The target is a Rieske domain-containing protein from Plasmodiophora brassicae, and the sequence here may cover just one domain of it. Its binding site spans strands, loops and a helical stretch, and the binder is a 92-residue minibinder that meets it with two helices.

Target sequence: MSESADGYVDACALSDLPVRKGKKVEVNHRTVALFRVSDSEVYCIDEHCYHESGLLHVSDIEDMPGHSCIKCPIHGYIIDIKTGEGLYKKLNGSLASKGKCQRTHPVSVRGNRVFVKIESSRTPGTAPLLSDRFHEPNHPKYTTPMR

Starting binder: QSSSITRRRRRYLRDKLRRFLRMYRRYRRFLRRLQQRIRQQEQQNQQQGNQQQQQQLQQMQQQYQFLQEFFQDIFRVDLQEILDLMAELRSQ

Computed backbone of the complex, before any changes:
């Protein structure tokens, strides 16, 4: 059996992804955002925010207790880039979670290469997520032909 | 606690509630228009529908069901935050 044949695809050079920055890439016809938190720590989420499709790769990484976060530039929605959770800040300063809203994709850093395993609403054993509707345009359930 | 912090949080919540209500009204209008188109297509298909028009009707009905489920999910997620913040403000 071969896990590499069914799994990870070379997405970009690690040196092309500056530390504390995001990069938009297309992997297996899905547009995703890579975020480099530290030298070898990279995470991957869907590029378009689950709420109203804001571009996430342009957002700065902000560390908060227990979370590595970005804010969608459109409405300031906070997303944990490791878990895909939608977060919000309570008045006392702590973070609360709305649950997983943004699809995450496993990442493997191998030397100077970043590999990604793309998951989707069609992957066995995964549940549909809100971000899927902006990344799976041909799936009948998530296509929104709005006028 | 500082009154400026509370004032900023009230403004943030007001803005978020306004955006939530605007989004809710927009999607409710869209769903209402789609429902009207579905009813019109159902009436046409009963009079002189063909197989292609029946497939169109089924596609519109599936779209309506999906949008209802999607709107319930996105509104539930946003409402959870709004209600949590409102309760926190009332307790202060």
């Amino acid at each position: 059996m071969s896990e590499s044949a069914d799994g990870y695809v070379d997405a970009c050079a690690l040196s092309d992804l500056p530390v504390r920055k995001g990069k938009k890439v297309e992997v297996n016809h899905r547009t995703v955002a890579l975020f480099r938190v530290s030298d070898s720590e990279v995470y991957c989420i869907d590029e378009h925010c689950y709420h109203e499709s804001g571009l996430l790769h342009v957002s700065d990484i902000e560390d908060m207790p227990g979370h590595s976060c970005i804010k969608c530039p459109i409405h300031g929605y906070i997303i944990d880039i490791k878990t895909g959770e939608g977060l919000y800040k309570k008045l006392n300063g702590s973070l609360a979670s709305k649950g997983k809203c943004q699809r995450t994709h496993p990442v493997s850093v191998r030397g100077n290469r970043v590999f990604v395993k793309i998951e989707s609403s069609r992957t066995p054993g995964t549940a549909p997520l809100l971000s899927d509707r902006f990344h799976e345009p041909n799936h009948p359930k998530y296509t929104t032909p709005m006028r | 606690q500082s009154s400026s912090i509370t004032r900023r949080r009230r403004r943030y919540l007001r803005d978020k509630l306004r955006r939530f209500l605007r989004m809710y009204r927009r999607y409710r209008r869209f769903l209402r228009r789609l429902q009207q188109r579905i009813r019109q297509q159902e009436q046409q298909n009963q009079q002189q529908g063909n197989q292609q028009q029946q497939q169109q009707l089924q596609q519109m009905q599936q779209q309506y069901q999906f949008l209802q489920e999607f709107f319930q999910d996105i509104f539930r997620v946003d409402l959870q935050e709004i209600l949590d913040l409102m309760a926190e403000l009332r307790s202060q």

On the target, the site includes a polar group of Y50, H51, E52, H75 and Y77, a lysine-rich region holding Y88, K89, K90, L91, N92 and K98, and a patch formed by L130, R133, F134, P140, Y142 and M146. Every structure and every effect on binding described here is computed, not measured. Substitutions are always in the binder, and each trial is compared with the running best.

Trial 1. What does E81Y/E88D do to the second helix of the starting design?

Result: It is predicted to bind far more weakly, with no reliable pose. Binder E81 had formed a salt bridge with target K98, while binder E88 hydrogen-bonded to the backbone of target L91 and N92. Tyrosine removes the charge and aspartate shortens the reach, so either could be responsible.

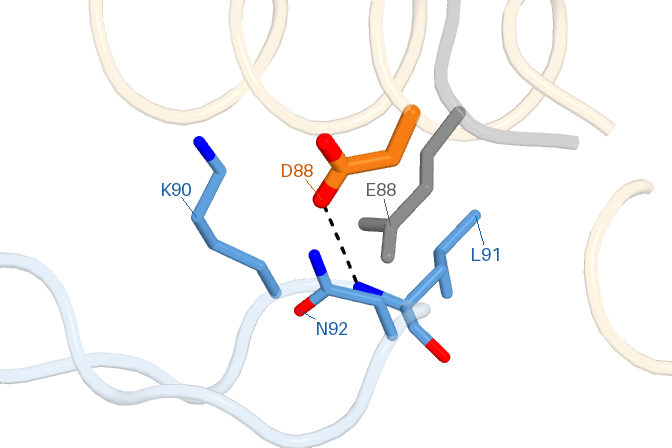
E88D beside target K90, L91 and N92, with the old side chain gray, the new one orange and target residues blue, as in all the close-ups. These views use one predicted model apiece and draw its polar contacts as dashes; the description keeps to bonds found in a majority of the models.

Trial 2. How does R26H/V77W, one substitution in each helix, fare?

Result: The pair underperforms badly in silico and cannot be placed with confidence. Binder R26 had paired with target E52, and binder V77 lay against target K98 and L130. A mostly neutral histidine may lose the salt bridge, or tryptophan may be too bulky.

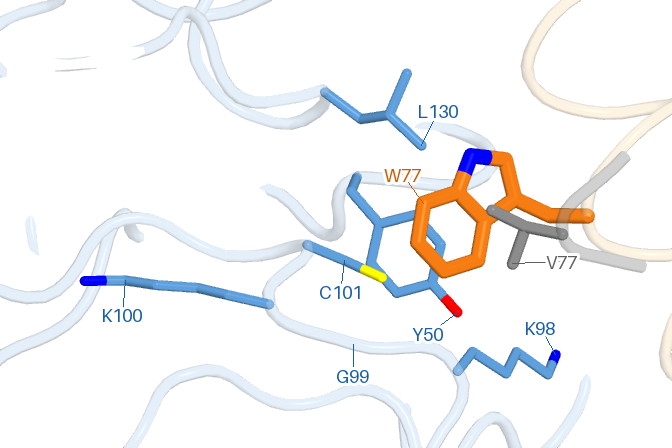
V77W near target Y50, K98, C101 and L130.

Trial 3. What follows from F70S/L85F in the second helix?

Result: Predicted binding is weaker, and the pose is uncertain. Binder F70 had rested on target L130 and R133, and binder L85 on target K90. Serine gives up most of a packing surface while phenylalanine adds bulk, and the effects cannot be separated.

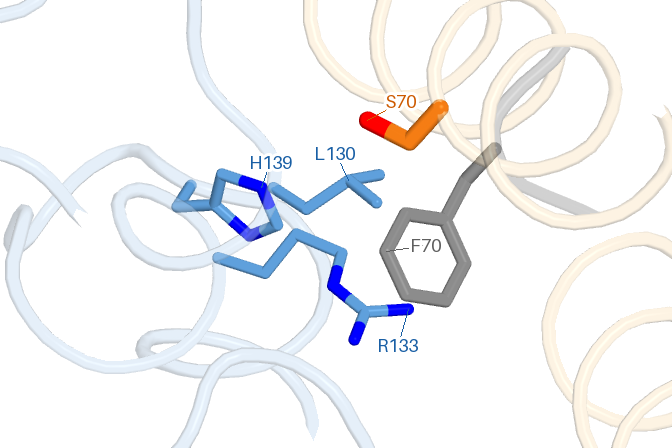
F70S with target L130, R133 and H139.

Trial 4. What happens with Y12H/K16H in the first helix?

Result: This design is predicted to bind more tightly and becomes the running best. Binder Y12 had no lasting contact, whereas H12 hydrogen-bonds to the backbone of target K89 and packs against L91. Binder H16 makes no lasting contact, giving up the lysine's hydrogen bond to target Y77 but also removing a positive charge near K98. The new bond, the relief of repulsion or both may help.

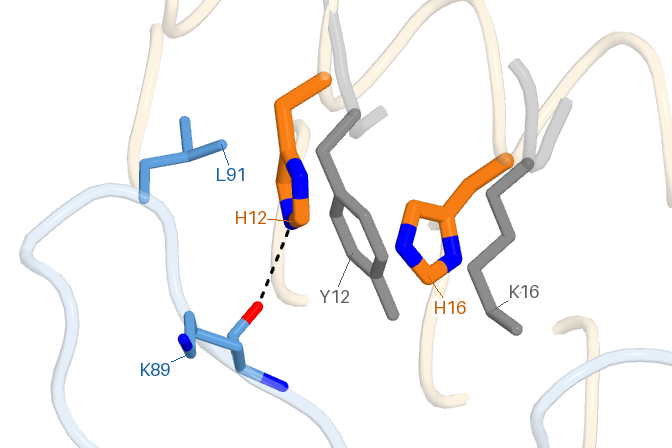
Y12H/K16H with target K89 and L91, the old binder laid onto the new pose.

Trial 5. How does D78W, in the second helix, compare?

Result: It is predicted to bind much more weakly, and no dependable pose emerges. Binder D78 had hydrogen-bonded to target H51 and Y77 and formed a salt bridge with K98. A large, uncharged ring cannot reproduce that network.

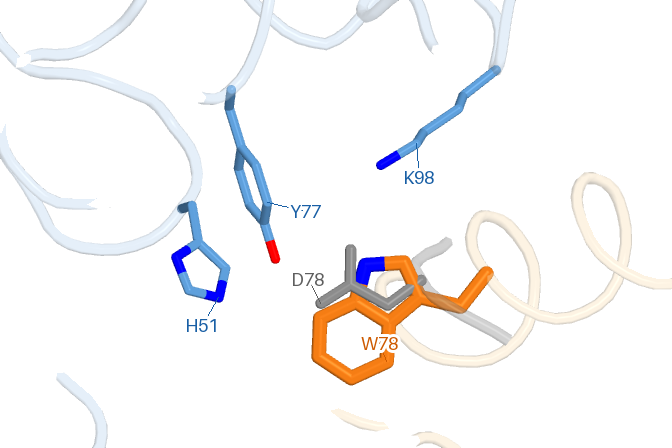
D78W among target H51, Y77 and K98.

Trial 6. And D78Y at the same position?

Result: Tyrosine also underperforms by a wide margin in silico, again without a trustworthy pose. Its hydroxyl can form hydrogen bonds, but it is uncharged and lies much farther from the backbone. Both trials suggest that this spot needs a compact acid.

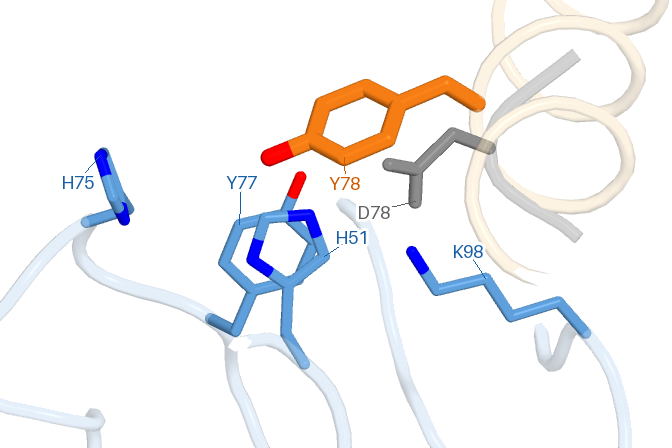
D78Y laid onto the earlier design's pose, with target H51, H75, Y77 and K98.

Trial 7. What does L85P do, late in the second helix?

Result: Predicted binding is far weaker, and the pose is unresolved. Binder L85 had nestled against target Y88, K90 and L91. Proline offers less packing surface and lacks the backbone NH that a helix needs, so it probably disturbs its neighbours too.

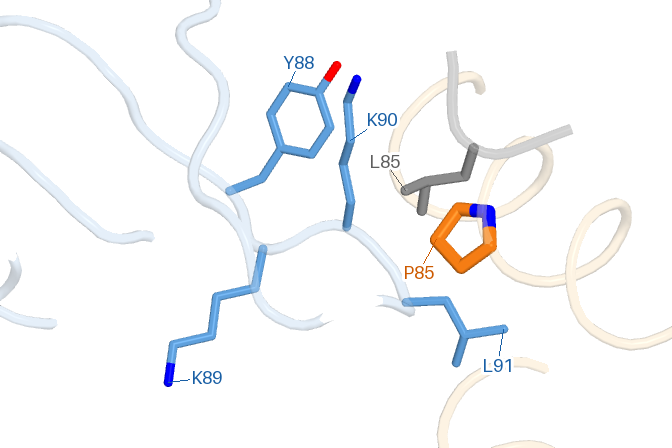
L85P next to target Y88, K89, K90 and L91.

Trial 8. What comes of R19W/V77E/L89N, spread over both helices?

Result: The variant underperforms heavily in silico, with no reliable placement. Binder R19 had hydrogen-bonded to the backbone of target H75, binder V77 had packed on target K98, and binder L89 on target L91. Replacing the arginine and making two nonpolar residues polar could each be costly.

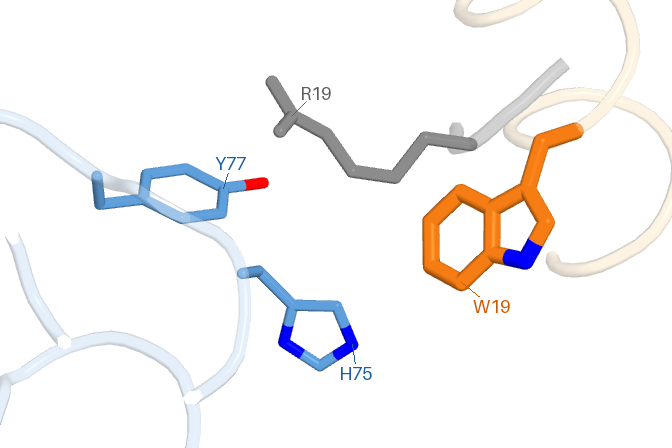
R19W laid onto the earlier design's pose, with target H75 and Y77.

Trial 9. How does M23Y/E81I, again one in each helix, turn out?

Result: It is predicted to bind more weakly. Binder Y23 touches target H51 and E52, as methionine did. Binder I81 packs against target Y88 and K98 but cannot form a salt bridge, and the hydrogen bonds from binder D78 and D84 to the target also disappear. The weakened polar network is a plausible cause, although neither substitution is isolated.

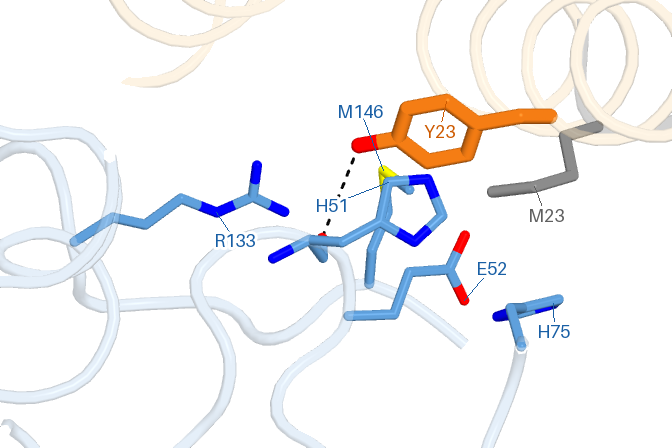
M23Y with target H51, E52, H75, R133 and M146.

Trial 10. What is the effect of F70M alone?

Result: Methionine underperforms in silico. Binder F70 had packed on target R133 and F134, but M70 keeps only R133, and binder H12 loses its hold on target K89 and L91. A flexible chain seems to fill this spot less well than a flat ring.

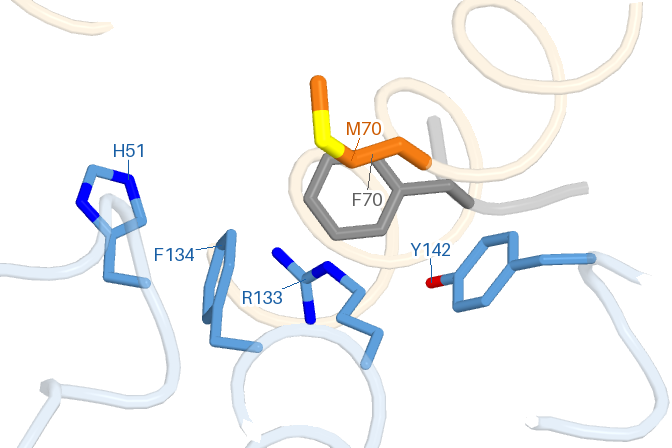
F70M near target H51, R133, F134 and Y142.

Trial 11. What about F70H?

Result: This variant is predicted to bind far more tightly and is the new running best. Binder H70 packs against target L130, R133 and F134, and adds hydrogen bonds to R133 and to the backbone of Y50 and H51. Histidine apparently suits the spot because it keeps a flat ring while satisfying polar groups that phenylalanine cannot.

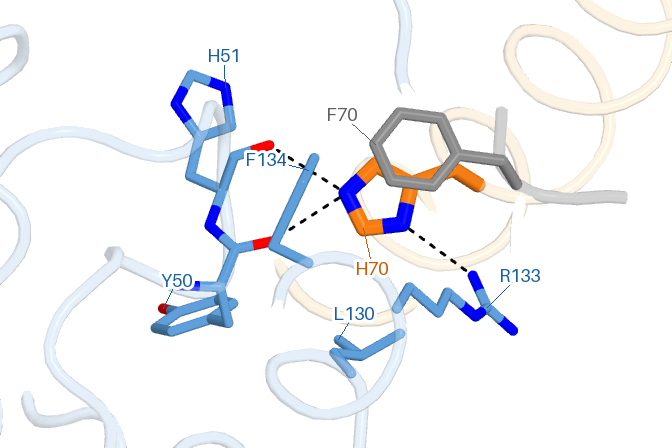
F70H among target Y50, H51, L130, R133 and F134.

Trial 12. What does F66L/L67A do in the second helix?

Result: Weaker binding is predicted. Binder F66 had covered target R133, F134, P140 and Y142, whereas L66 reaches only P140. Binder A67 still touches target Y142, but with a smaller side chain. Reduced nonpolar coverage at either position may explain the decline.

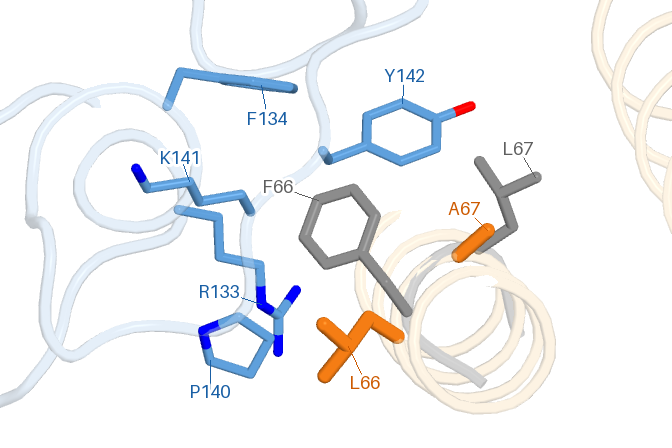
F66L/L67A with target R133, F134, P140, K141 and Y142.

Trial 13. How does H16Q/E69R, one in each helix, perform?

Result: It underperforms sharply in silico and has no dependable pose. Binder H16 had no lasting target contact, and binder E69 only grazed target R133. Arginine there could repel R133, but such sparse contacts do not explain so large a loss.

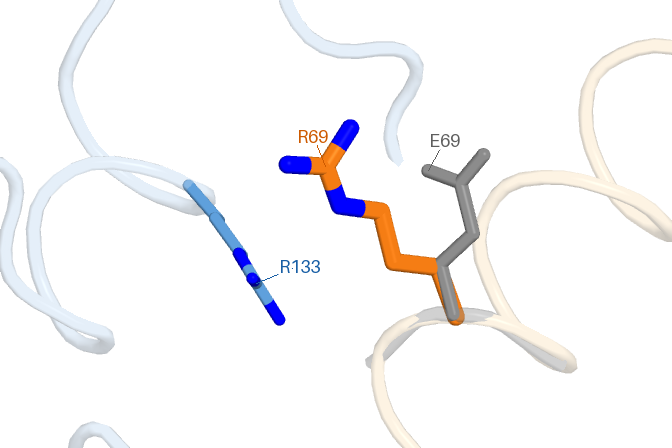
E69R laid onto the earlier design's pose, beside target R133.

Trial 14. What does M23L change in the first helix?

Result: Predicted binding is about the same, so the running best stays. Binder M23 had packed on target H51 and Y77, and L23 rests on H75 instead. One medium-sized nonpolar side chain seems to serve about as well as the other.

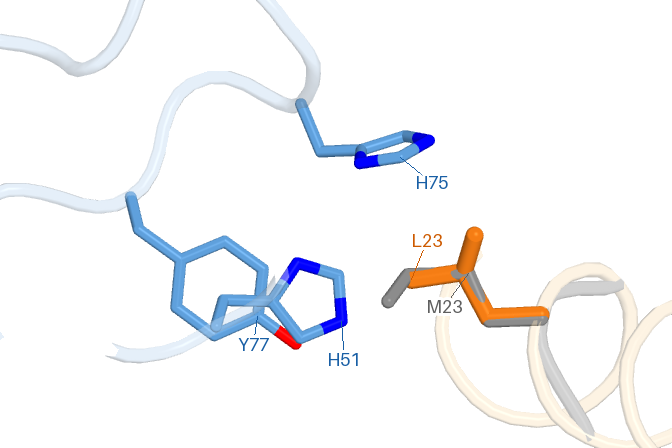
M23L with target H51, H75 and Y77.

Trial 15. What happens with Y27H/Q68R/E69R, across both helices?

Result: The combination outperforms the running best in silico and replaces it. Binder Y27 had packed on target M146, whereas H27 lies against H51 and hydrogen-bonds to H51 and E52. Binder position 68 has no lasting contact before or after, and R69 brings a like charge near target R133. The histidine's bonds are the likeliest benefit, though it was not tested alone. E69R is evidently tolerated here, which casts some suspicion on H16Q in trial 13.

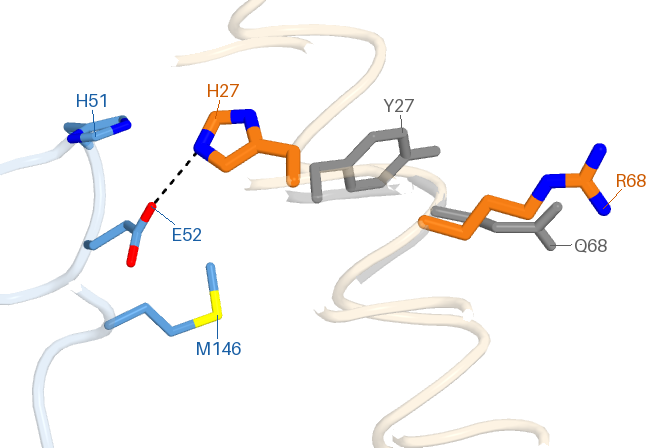
Y27H and Q68R, with target H51, E52 and M146.

Trial 16. How does V77L, in the second helix, compare?

Result: It performs about equally in silico and is not kept. Binder L77 packs on target K98 just as valine did, suggesting room for a slightly larger aliphatic side chain.

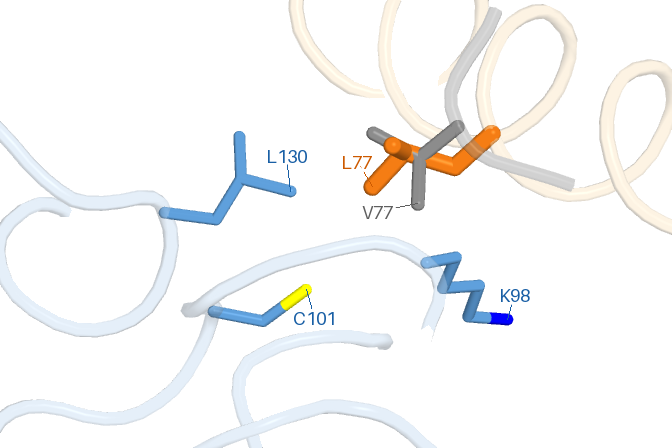
V77L near target K98, C101 and L130.

Trial 17. What does F66L do by itself?

Result: Predicted binding hardly changes, and phenylalanine stays. Binder L66 keeps the contact with target P140 while losing R133 and F134, so those ring contacts appear dispensable. This points toward L67A, or the pairing, as the problem in trial 12, although the surrounding design has since changed.

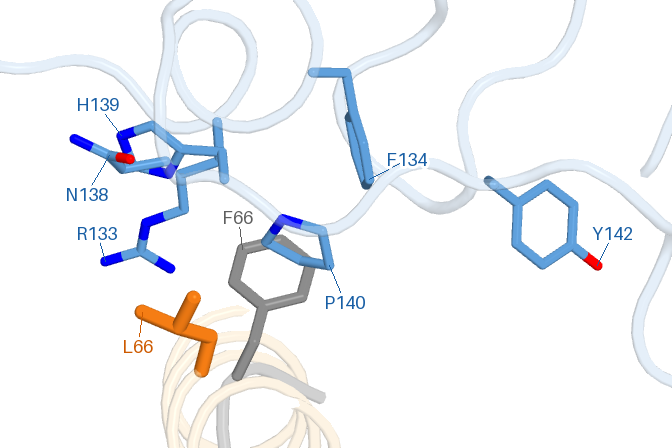
F66L with target R133, F134, P140 and Y142.

Trial 18. What follows from H70D?

Result: The design is predicted to bind far more weakly. Binder D70 forms a salt bridge with target R133, but loses the packing on L130 and F134 and the backbone hydrogen bonds to Y50 and H51. The pose shifts, and binder H27 loses its bond to target H51. A charge pair apparently cannot replace a ring that both packs and hydrogen-bonds.

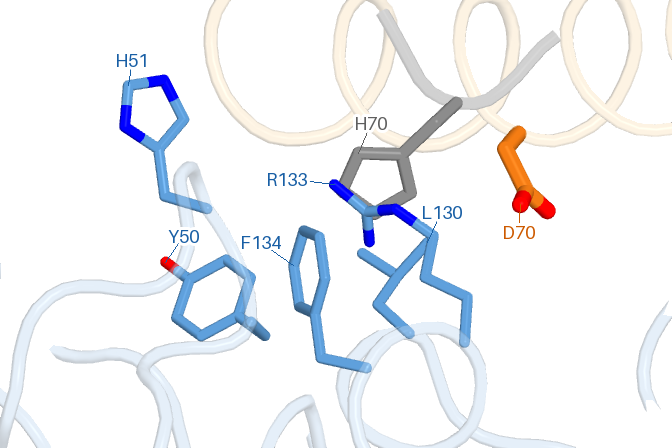
H70D among target Y50, H51, L130, R133 and F134.

The best design overall comes from trial 15 and carries Y12H/K16H/Y27H/Q68R/E69R/F70H. It is predicted to bind far more tightly than the starting design, with a confidently modelled interface.

Final binder: QSSSITRRRRRHLRDHLRRFLRMYRRHRRFLRRLQQRIRQQEQQNQQQGNQQQQQQLQQMQQQYQFLRRHFQDIFRVDLQEILDLMAELRSQ

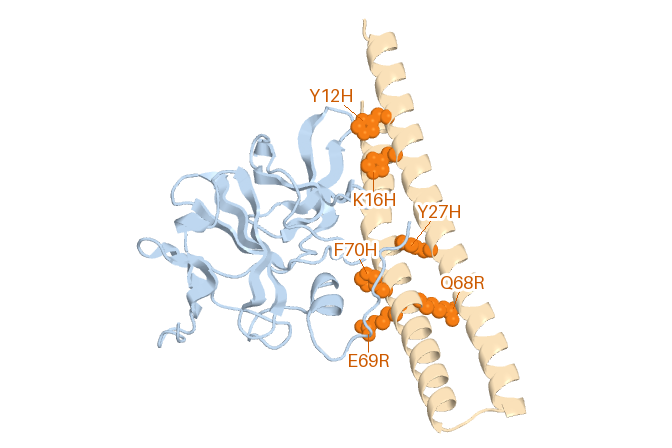
The whole final complex, with the target pale blue, the binder pale orange and side chains that differ from the start as orange spheres.

What does this target want from a binder? The predictions most clearly favor histidine at binder position 70, packing on target L130, R133 and F134 while bonding to the backbone of Y50 and H51. They also favor an acid along the lysine-rich region, especially binder D78 facing target Y77 and K98. Binder E81, D84 and E88 extend that acidic face toward target K98, K90 and the L91 and N92 backbone, though none was tested alone. On evidence from combined substitutions, the favored designs have histidine at binder position 12 for the target K89 backbone, at 27 for target H51 and E52, and at 16 in place of a lysine near target K98.

Nonpolar binder residues complete the modelled interface: methionine or leucine at 23, phenylalanine or leucine at 66, valine or leucine at 77, and leucine retained at 67, 85 and 89. The predictions argue against bulky aromatics at 78, proline at 85, and methionine or aspartate at 70, and more tentatively against removing the charge at 81 or shrinking the side chain at 67.